Reading an antibody interface, one mutation at a time

The target is a ParB/Sulfiredoxin domain-containing protein from Wellingtonvirus, and the sequence shown may be only one domain of it.

Target sequence: MSQSELAAYAESYRSDNNDGSEFFFPAHEGHWEERVLHPSDFSDLWSTSAEAREYLEAEIRMRVKDELPHADFVDMLRHGVKCAVIATCINGRYRLWDGHHRVATAIIRNEPITAVVGYRCLSQVI
Starting antibody, heavy-chain and light-chain variable domains, each numbered sequentially from its first residue: VH: EVQLVESGGGLVQPGGSLRLSCAASGYSISDKNIHWVRQAPGKGLEWVGYNWLLVDYSNYNEKFKGRFTISSDKSKNTAYLQMNSLRAEDTAVYYCSRAHPSTYFDYWGQGTLVTVSS VL: DIQMTQSPSSLSASVGDRVTITCRASQAINNKLAWYQQKPGKAPKLLIYSASNLQTGVPSRFSGSGSGTDFTLTISSLQPEDFATYYCQEAKSSTVTFGQGTKVEIK

Computed backbone of the complex, before any changes:
């Protein structure tokens, strides 16, 4: 995919999990690329496999309580993650715009995951 | 009171199979996972693996993948360790232990001895 | 996998001595470390979790410290009942690794 296609794709997810930090910037202000990331790259989200498992378990139990679908989480655990996540990177640290369930699954399985990764371009100088 | 009781150990010939059981009481194994840990005579602790009953997902020490299978039965509140293609080096005391949501083993059974010998 | 290396492999000490056992992880594990005590013929017993938190019922002479890769278990005043083998265990990864153990002998 081209840089402009990647940026447009990422922009559609910028608001879903926006925490107001520097990791969430307009996608056209970044350089985007497809990468393979590893569980250790996401230690800022979950520092242990148990934390990732606790997150996913809470999500499953909440969906069961609300009578919502959750079979996709079980399917990912058994077969692995197939779809890329969307993240930004600043100084080797990552934050997700999309794909929290997928990253948690990759951590639990100890497997790499594909990602569309954004790096912020320098802003204008005064 | 939380209790874990292993059973099914014994003498088996090389190449044989054995199934161990870990009966839990005082809590539900769907709330806190059961892990298997073994200890060969005079040696240290070696993690075997676990089953996450809620989603029926298991993970193993790579050393045992393909030979050992861990499962659980919610209705009996029991975890199982199926061991196949047993070798002399599999001779050990096999413990089951409860992991708190973090992977810290707060309750242990007393272990069951498996001896693999001609 | 994370490798856990304990030091020393064994030690001898007198009742009342301060004993220090170290554990080194091959990569950073934050504070996600446990210490276990095992006496001959018995199952292991959890002493310390999250590097420094004392498990309920464990005597206050036991303490843990460290973060990152280097961790220490300290027994401030060794008692006769502390004769045992001690293991560290990392609690970060999707698998579980124990240290090779440290045997403490009372002289």
């Amino acid at each position: 995919m081209s840089q402009s296609e990647l940026a447009a794709y990422a922009e559609s997810y910028r608001s879903d999990n926006n925490d107001g930090s520097e990791f969430f910037f307009p996608a056209h202000e970044g350089h985007w690329e497809e990468r393979v990331l590893h569980p250790s790259d996401f230690s800022d989200l979950w520092s242990t496999s148990a934390e990732a498992r606790e997150y996913l378990e809470a999500e499953i139990r909440m969906r069961v309580k609300d009578e919502l679908p959750h079979a996709d989480f079980v399917d990912m655990l058994r077969h692995g993650v197939k779809c890329a996540v969307i993240a930004t990177c600043i100084n080797g640290r990552y934050r997700l715009w999309d794909g929290h369930h997928r990253v948690a699954t990759a951590i639990i399985r100890n497997e790499p995951i594909t990602a569309v990764v954004g790096y912020r371009c320098l802003s204008q100088v005064i | 009171e939380v209790q874990l009781v292993e059973s099914g150990g014994g003498l088996v010939q090389p190449g044989g199979s054995l199934r161990l059981s870990c009966a839990a009481s005082g809590y539900s194994i769907s709330d806190k996972n059961i892990h298997w840990v073994r200890q060969a005579p005079g040696k240290g602790l070696e993690w075997v693996g676990y089953n996450w009953l809620l989603v029926d997902y298991s993970n193993y020490n790579e050393k045992f993948k393909g030979r050992f299978t861990i499962s659980s039965d919610k209705s009996k509140n029991t975890a199982y360790l199926q061991m196949n293609s047993l070798r002399a080096e599999d001779t050990a005391v096999y413990y089951c232990s409860r992991a708190h949501p973090s992977t810290y083993f707060d309750y242990w059974g007393q272990g069951t001895l498996v001896t693999v010998s001609s | 996998d994370i490798q856990m290396t304990q030091s020393p492999s064994s030690l001898s000490a007198s009742v009342g001595d301060r004993v220090t056992i170290t554990c080194r992880a091959s990569q950073a594990i934050n504070n996600k470390l446990a210490w276990y005590q095992q006496k001959p013929g018995k199952a292991p017993k959890l002493l310390i979790y999250s590097a420094s938190n004392l498990q309920t019922g464990v005597p206050s002479r036991f303490s843990g410290s460290g973060s990152g890769t280097d961790f220490t278990l300290t027994i401030s005043s060794l008692q006769p009942e502390d004769f045992a083998t001690y293991y560290c265990q990392e609690a970060k990864s999707s698998t579980v690794t124990f240290g090779q153990g440290t045997k403490v002998e009372i002289k």

Every structure and every outcome below is computed, not measured: the verdicts are a model's estimates of binding, and no experiment stands behind them.

Take the starting antibody as the template and make heavy-chain P101D/S102E together with light-chain S93T. In the model, does this mutant still hold onto the target as well as before?

Prediction: Yes, just as well. The template stays as it is. Heavy-chain P101 sits in the third heavy-chain loop, where its backbone hydrogen-bonds with the target's R53 and its ring rests against the target's E54. D101 keeps the backbone bond but brings a negative charge close to E54, which is also negative. Heavy-chain E102 does little more than graze the target's A50. On the light chain, T93 gains a backbone hydrogen bond with the target's S49, and neighboring S94 makes new contacts with S49 and I108. Meanwhile heavy-chain W52 loses its hydrogen bond with the target's E57. A plausible reading is that these gains and losses roughly cancel.

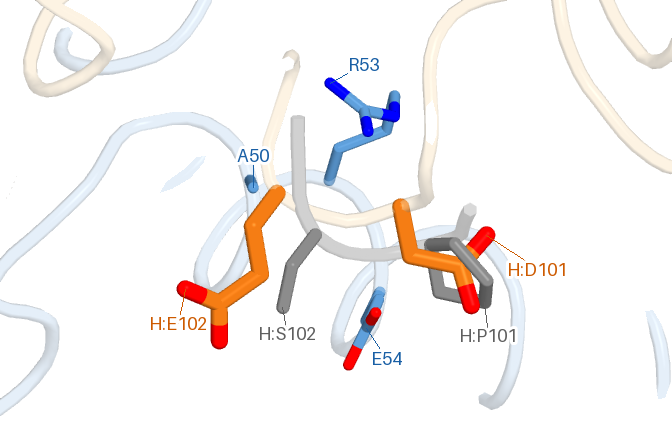
Close-up of heavy-chain P101D/S102E near the target's A50, R53 and E54, with the old side chains gray, the new ones orange and the target's residues blue. Throughout, dashed lines are the polar contacts of just the one model drawn; the description keeps to bonds found in a majority of the models.

Evaluate light-chain S94T: better binder, worse binder, or equivalent?

Prediction: Worse binder, by a wide margin. The mutation is dropped. In the template, light-chain S94 lies in the third light-chain loop and only brushes the target's S49, I107, I108 and N110. For the mutant, the model gives no placement it trusts, so the new contacts of T94 are unknown. Threonine keeps serine's hydroxyl and adds just one methyl group, and the template's light contacts don't explain why so small a change should cost so much.

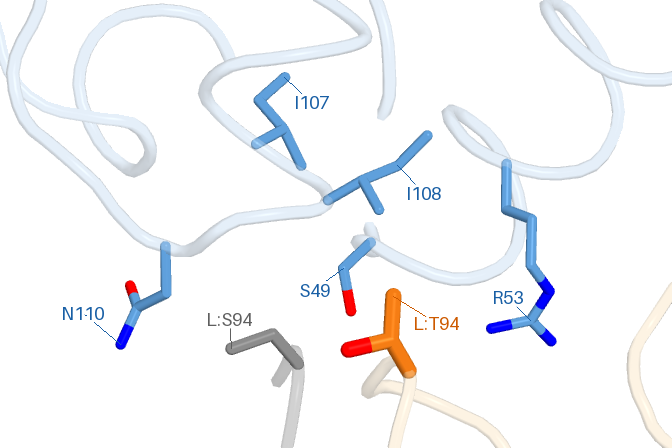
Close-up of light-chain S94T with the target's S49, R53, I107, I108 and N110.

Is the mutant carrying heavy-chain Y57F and light-chain K32Y predicted to bind the target more strongly?

Prediction: Yes, it appears to bind more strongly. Both mutations are carried forward in a new template. Heavy-chain Y57, in the second heavy-chain loop, lies against the target's L77, I108 and R109; F57 keeps the two greasy neighbors, L77 and I108, and gives up R109. Light-chain K32, in the first light-chain loop, touches only the target's T48. Y32 covers both S47 and T48 and adds a hydrogen bond with the target's E51. Tyrosine's combination of a broad ring and a polar hydroxyl probably suits this mixed patch, but the two mutations arrive together, so neither can be given the credit alone.

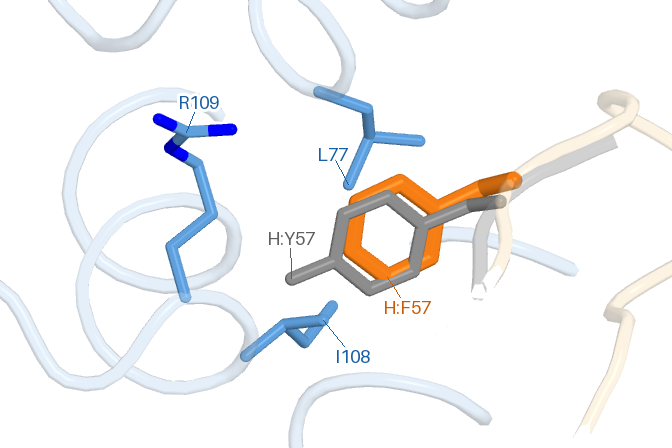
Close-up of heavy-chain Y57F with the target's L77, I108 and R109.

Claim: the mutant with heavy-chain P101L and light-chain T95P binds the target about as well as the template. True or false?

Prediction: False; the mutant binds far worse. The template is unchanged. Heavy-chain P101 offers the target's R53 a backbone hydrogen bond and rests against E54, while light-chain T95 has no lasting contact with the target at all. The model cannot settle on a reliable complex for the mutant, so the fate of those contacts is unclear. One possible inference is that the new proline stiffens the light-chain loop into an unhelpful shape, but the pair was not separated.

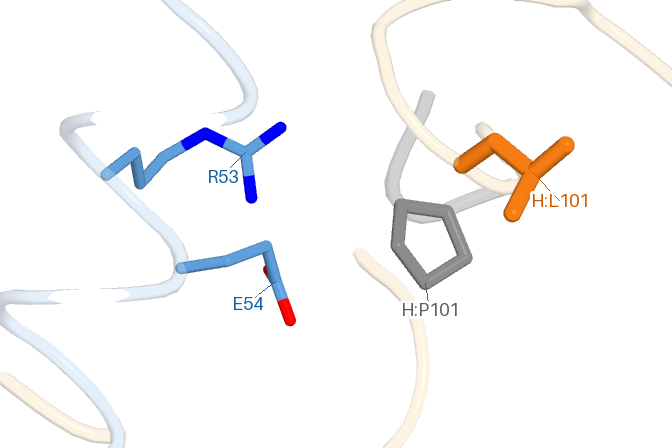
Close-up of heavy-chain P101L, laid onto the earlier design's pose, with the target's R53 and E54.

Now light-chain K92G: in the model, does the mutant still hold onto the target as well as before?

Prediction: No, it holds on less well. K92 stays in the template. Its side chain lies along the target's T48, and its backbone pairs with the backbone of the target's S49. Glycine has no side chain to offer, and in this mutant G92 merely skims T48 and S49, with the backbone bond gone too. The whole antibody shifts. Heavy-chain W52 and V55 now reach the target's I60, and heavy-chain S102 hydrogen-bonds with E54, but W52 loses its bond with E57 and its contact with I108. The likely reason for the drop is that the new contacts don't repay the lost ones.

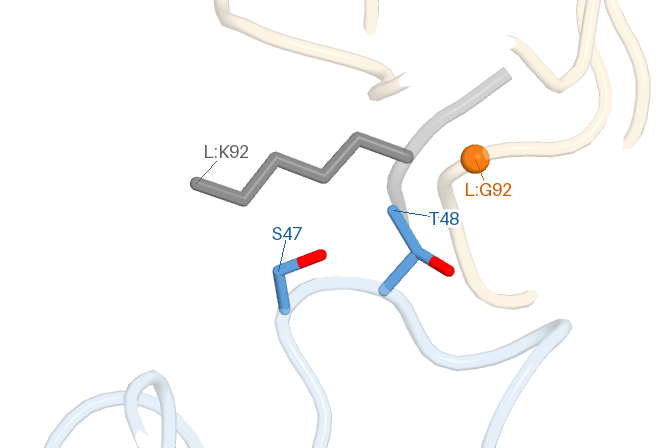
Close-up of light-chain K92G with the target's S47 and T48.

Evaluate light-chain K92G combined with heavy-chain S102L: better binder, worse binder, or equivalent?

Prediction: Worse binder, and by a large margin. Neither mutation is kept. Light-chain K92G alone gives a milder loss, so adding heavy-chain S102L seems to deepen the damage. In the template, S102 only grazes the target's A50, yet in the K92G mutant it hydrogen-bonds with the target's E54. Leucine's side chain cannot form such a bond, which may be why the pair fares worse. That stays tentative, because the model finds no dependable arrangement for the double mutant.

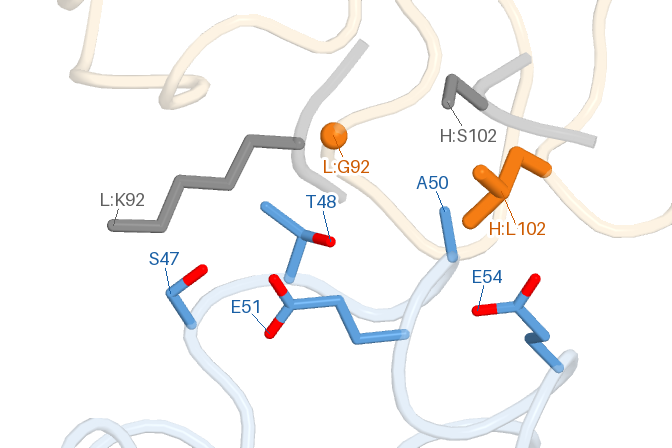
Close-up of light-chain K92G and heavy-chain S102L with the target's S47, T48, A50, E51 and E54.

Is the mutant with heavy-chain L54F and light-chain S93R predicted to bind the target more strongly?

Prediction: No, it appears to bind more weakly. The template keeps L54 and S93. Heavy-chain L54 sits in the second heavy-chain loop against the target's E57, I60 and R61, and F54 touches the same three residues. Light-chain R93 reaches toward the target's S40, S49 and N110 without a firm contact. The losses lie elsewhere: heavy-chain S30 drops its backbone bond with R61, heavy-chain P101 leaves E54, and light-chain Y32 leaves S47. A new bond between the side chain of heavy-chain N59 and the backbone of I108 doesn't make up for them. The larger side chains may be disturbing their surroundings, though which one matters cannot be told.

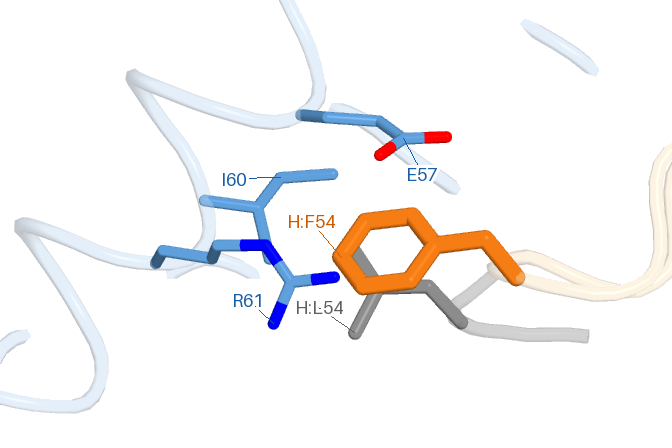
Close-up of heavy-chain L54F with the target's E57, I60 and R61.

Claim: the mutant with heavy-chain L54Y/F57D and light-chain K92G binds the target about as well as the template. True or false?

Prediction: False; the mutant binds far worse. All three mutations are set aside. In the template, heavy-chain L54 covers the target's E57, I60 and R61, and heavy-chain F57 lies on L77 and I108. The mutant has no trustworthy modelled complex to compare. Aspartate at position 57 would put a negative charge where the target offers greasy side chains, a likely contributor. Light-chain K92G is already unfavorable on its own in this template, and the share due to L54Y remains unknown.

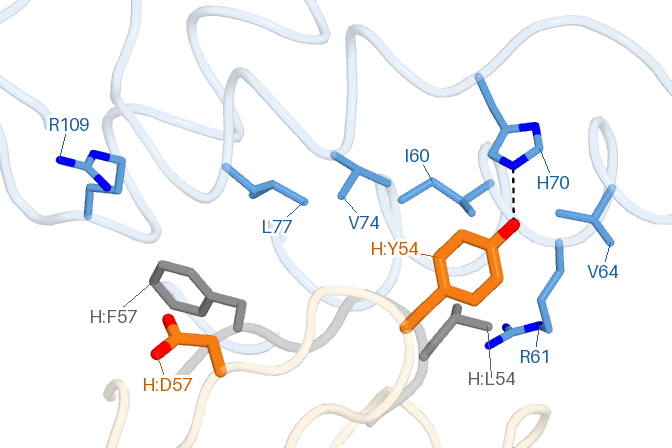
Close-up of heavy-chain L54Y/F57D with the target's I60, R61, V64, H70, V74, L77 and R109.

Put in heavy-chain V55Y and light-chain K92E. In the model, does the mutant still hold onto the target as well as before?

Prediction: No, it holds on far less well. The template stands. Heavy-chain V55, in the second heavy-chain loop, is a compact greasy residue nestled against the target's V74 and L77. Light-chain K92 provides the contact with T48 and the backbone pairing with S49. With no reliable placement for the mutant, the new contacts can't be read. Tyrosine is much bulkier than valine and may not fit beside V74 and L77, but the loss of K92's positive charge could matter as well.

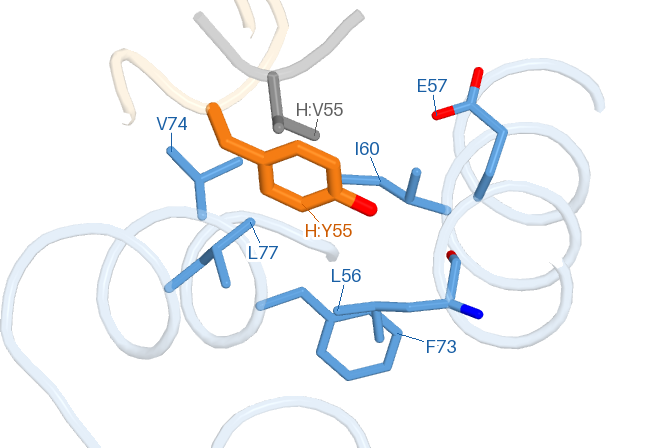
Close-up of heavy-chain V55Y with the target's L56, E57, I60, F73, V74 and L77.

Evaluate heavy-chain W52F: better binder, worse binder, or equivalent?

Prediction: Worse binder, by a wide margin. W52 remains in the template. It is a central residue of the second heavy-chain loop, spread over the target's R53, L56, E57, L77 and I108, with a hydrogen bond to E57. F52 settles instead on E57, I60 and R61 as the antibody shifts. Heavy-chain N33 gains hydrogen bonds with E57 and R61, and the backbone of heavy-chain D31 bonds with R61. Against that, heavy-chain P101 loses its backbone bond with R53, and heavy-chain L54 and V55 each lose a contact. The smaller ring covers less of the target, and the rest of this interface apparently doesn't compensate.

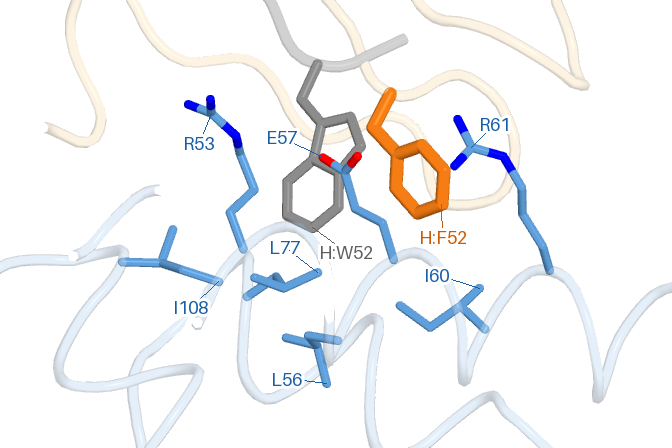
Close-up of heavy-chain W52F with the target's R53, L56, E57, I60, R61, L77 and I108.

Is the mutant that joins heavy-chain W52F to light-chain K92G/S94V predicted to bind the target more strongly?

Prediction: Yes, it appears to bind more strongly. All three mutations enter the template. Heavy-chain F52 again rests on the target's E57, I60 and R61, and N33 again bonds with E57 and R61. The light chain is what differs from the W52F mutant: G92 keeps its backbone pairing with S49 and extends it to A50, while V94 lies against S49 and I108. Light-chain Y32 loses its bond with E51. Greasy valine plausibly suits I108 better than a polar side chain does. Still, W52F alone and K92G alone are both unfavorable in the previous template, and S94V is never tested by itself, so the gain belongs to the combination.

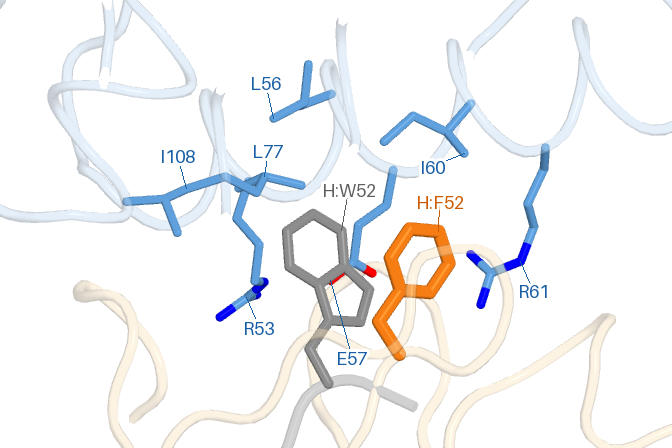
Close-up of heavy-chain W52F with the target's R53, L56, E57, I60, R61, L77 and I108.

Claim: the heavy-chain D31N/F52H mutant and the template bind the target about equally. True or false?

Prediction: False; the mutant binds far worse. D31 and F52 stay. D31, in the first heavy-chain loop, hydrogen-bonds through its backbone with the target's R61, and F52 lies on E57, I60 and R61. The model is unsure how the mutant would sit. Histidine is also a ring, but a more polar one, and may be less at home against I60; D31N may share the blame.

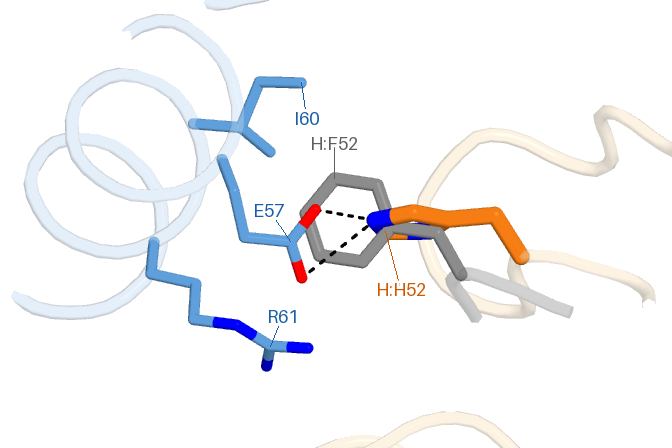
Close-up of heavy-chain F52H with the target's E57, I60 and R61.

With heavy-chain S30R/D31H/Y50L, does the mutant still hold onto the target as well as before, according to the model?

Prediction: No, it holds on far less well. None of the three is adopted. Positions 30 and 31 each keep a backbone hydrogen bond with the target's R61 after mutation. Y50, which bonds with the target's E57 in the template, becomes a leucine with no lasting contact. The mutations also remove a negative charge and add a positive one beside positively charged R61, which probably disfavors binding. The three effects cannot be separated.

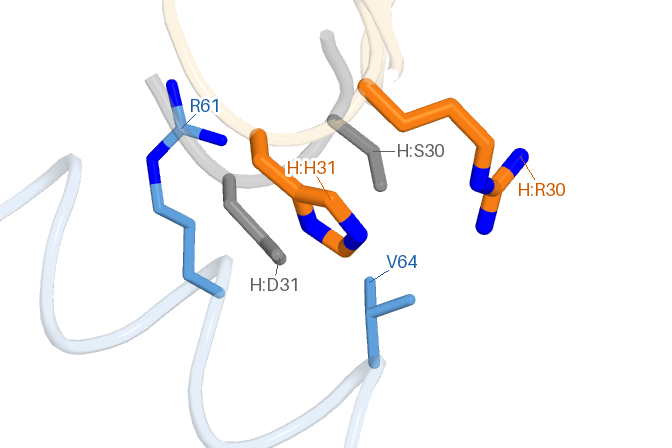
Close-up of heavy-chain S30R/D31H with the target's R61 and V64.

Evaluate heavy-chain F52N: better binder, worse binder, or equivalent?

Prediction: Worse binder, and by a large margin. F52 is retained. Its ring covers the target's E57, I60 and R61; where N52 would go is not reliably modelled. Here one mutation acts alone, so the loss can be assigned to this position. The likely reason is that asparagine, small and polar, cannot replace the broad greasy surface of phenylalanine.

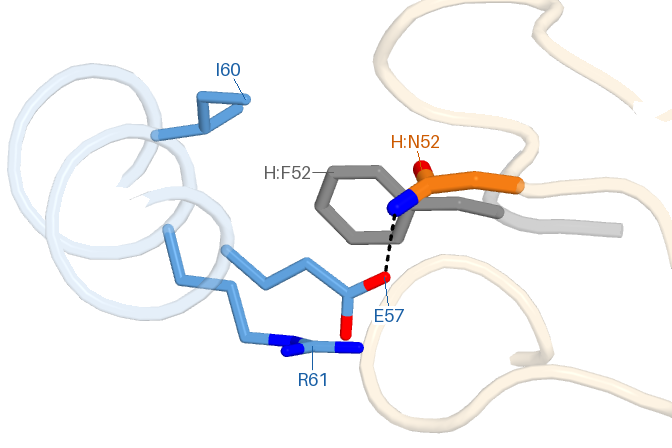
Close-up of heavy-chain F52N with the target's E57, I60 and R61.

Is the heavy-chain D31N/V55P/T103I mutant predicted to bind the target more strongly?

Prediction: No, it appears to bind far more weakly. The template is kept. D31 holds the target's R61 through its backbone, V55 touches I60, V74 and L77, and T103, in the third heavy-chain loop, hydrogen-bonds with R53. The mutant's own contacts are unknown for want of a dependable model. Isoleucine has no polar group in its side chain to bond with R53, which may be part of the cost, but any of the three mutations could be responsible.

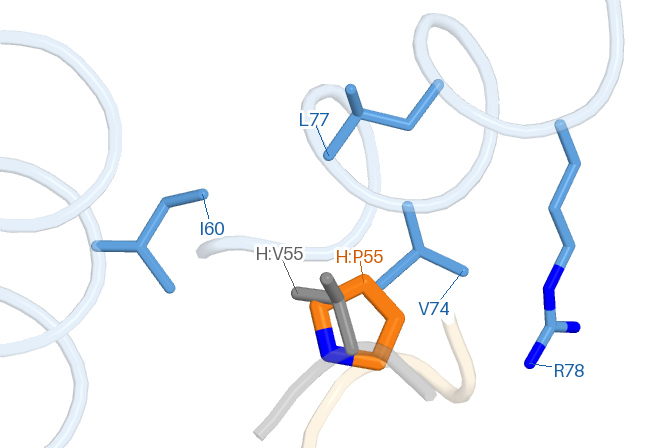
Close-up of heavy-chain V55P, laid onto the earlier design's pose, with the target's I60, V74, L77 and R78.

Claim: the heavy-chain S28T mutant and the template bind the target about equally. True or false?

Prediction: False; the mutant binds better. T28 joins the template. This residue belongs to the first heavy-chain loop and has no lasting contact with the target before or after the mutation. Elsewhere, the side chain of heavy-chain N59 gains a hydrogen bond with the backbone of the target's I108, while V55 loses contact with I60 and L77. These mixed changes don't clearly explain the improvement.

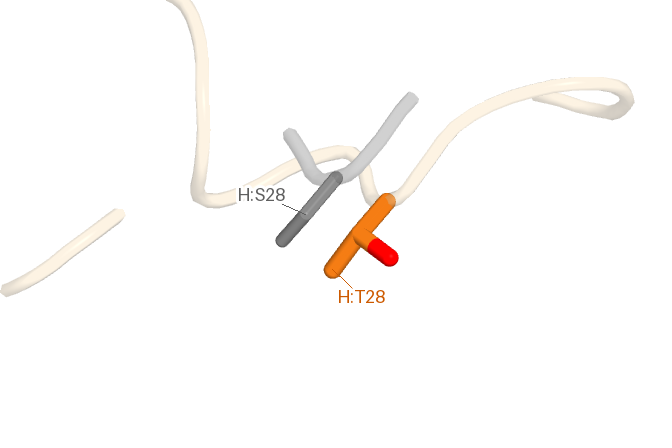
Close-up of heavy-chain S28T, with no target residue close enough to be drawn.

Last, heavy-chain V55L: in the model, does the mutant still hold onto the target as well as before?

Prediction: No, it holds on less well. V55 stays. In the template it touches the target's V74, and its backbone hydrogen-bonds with R78. L55 reaches more greasy residues, namely I60, F73, V74 and L77, and heavy-chain P101 regains E54. Yet N59 loses its bond with I108, light-chain Y32 leaves T48, and light-chain G92 loses its backbone pairing with S49. The longer side chain may win local contact at the expense of the fit elsewhere.

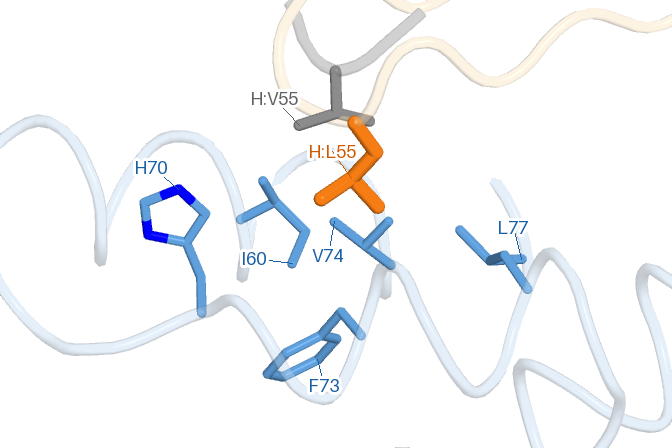
Close-up of heavy-chain V55L with the target's I60, H70, F73, V74 and L77.

The overall best is therefore the template with heavy-chain S28T/W52F/Y57F and light-chain K32Y/K92G/S94V, predicted to bind far better than the starting antibody.

Final antibody: VH: EVQLVESGGGLVQPGGSLRLSCAASGYTISDKNIHWVRQAPGKGLEWVGYNFLLVDFSNYNEKFKGRFTISSDKSKNTAYLQMNSLRAEDTAVYYCSRAHPSTYFDYWGQGTLVTVSS VL: DIQMTQSPSSLSASVGDRVTITCRASQAINNYLAWYQQKPGKAPKLLIYSASNLQTGVPSRFSGSGSGTDFTLTISSLQPEDFATYYCQEAGSVTVTFGQGTKVEIK

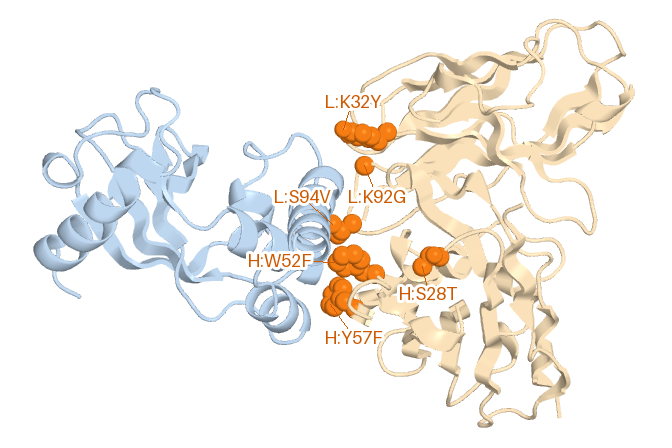
The whole final complex, with the target pale blue, the antibody pale orange and the side chains that differ from the start shown as orange spheres.

What does this target want from a binder? The predictions favor a greasy center ringed by polar contacts. Heavy-chain position 52 wants a large, mostly greasy ring: tryptophan serves in the early templates and phenylalanine in the final one, where asparagine fails alone and histidine fails alongside D31N. Phenylalanine itself pays off only together with the light-chain changes. Heavy-chain position 57 suits phenylalanine against L77 and I108, and a negative charge there looks unwise, though it was tried only in company. Position 55 favors compact valine: leucine is worse alone, and tyrosine and proline fail in combinations. Leucine at 54 remains the safest choice, since both aromatic replacements belong to losing combinations.

Around that center, the target's charged residues call for polar partners. In the final model, heavy-chain N33 and Y50 bond with E57, S102 with E54, and T103 with R53, while the backbones of S30 and D31 hold R61. Avoid adding positive charge beside R61 or trading these polar side chains for greasy ones, advice that rests mostly on combined mutations.

On the light chain, tyrosine at 32 suits T48 and E51, and valine at 94 suits S49 and I108. Glycine at 92 is favorable only in the company of F52 and V94, where its backbone still pairs with S49. The broadest lesson is that a mutation's predicted value depends on its surroundings, so one that fails alone may deserve another look once its neighbors change.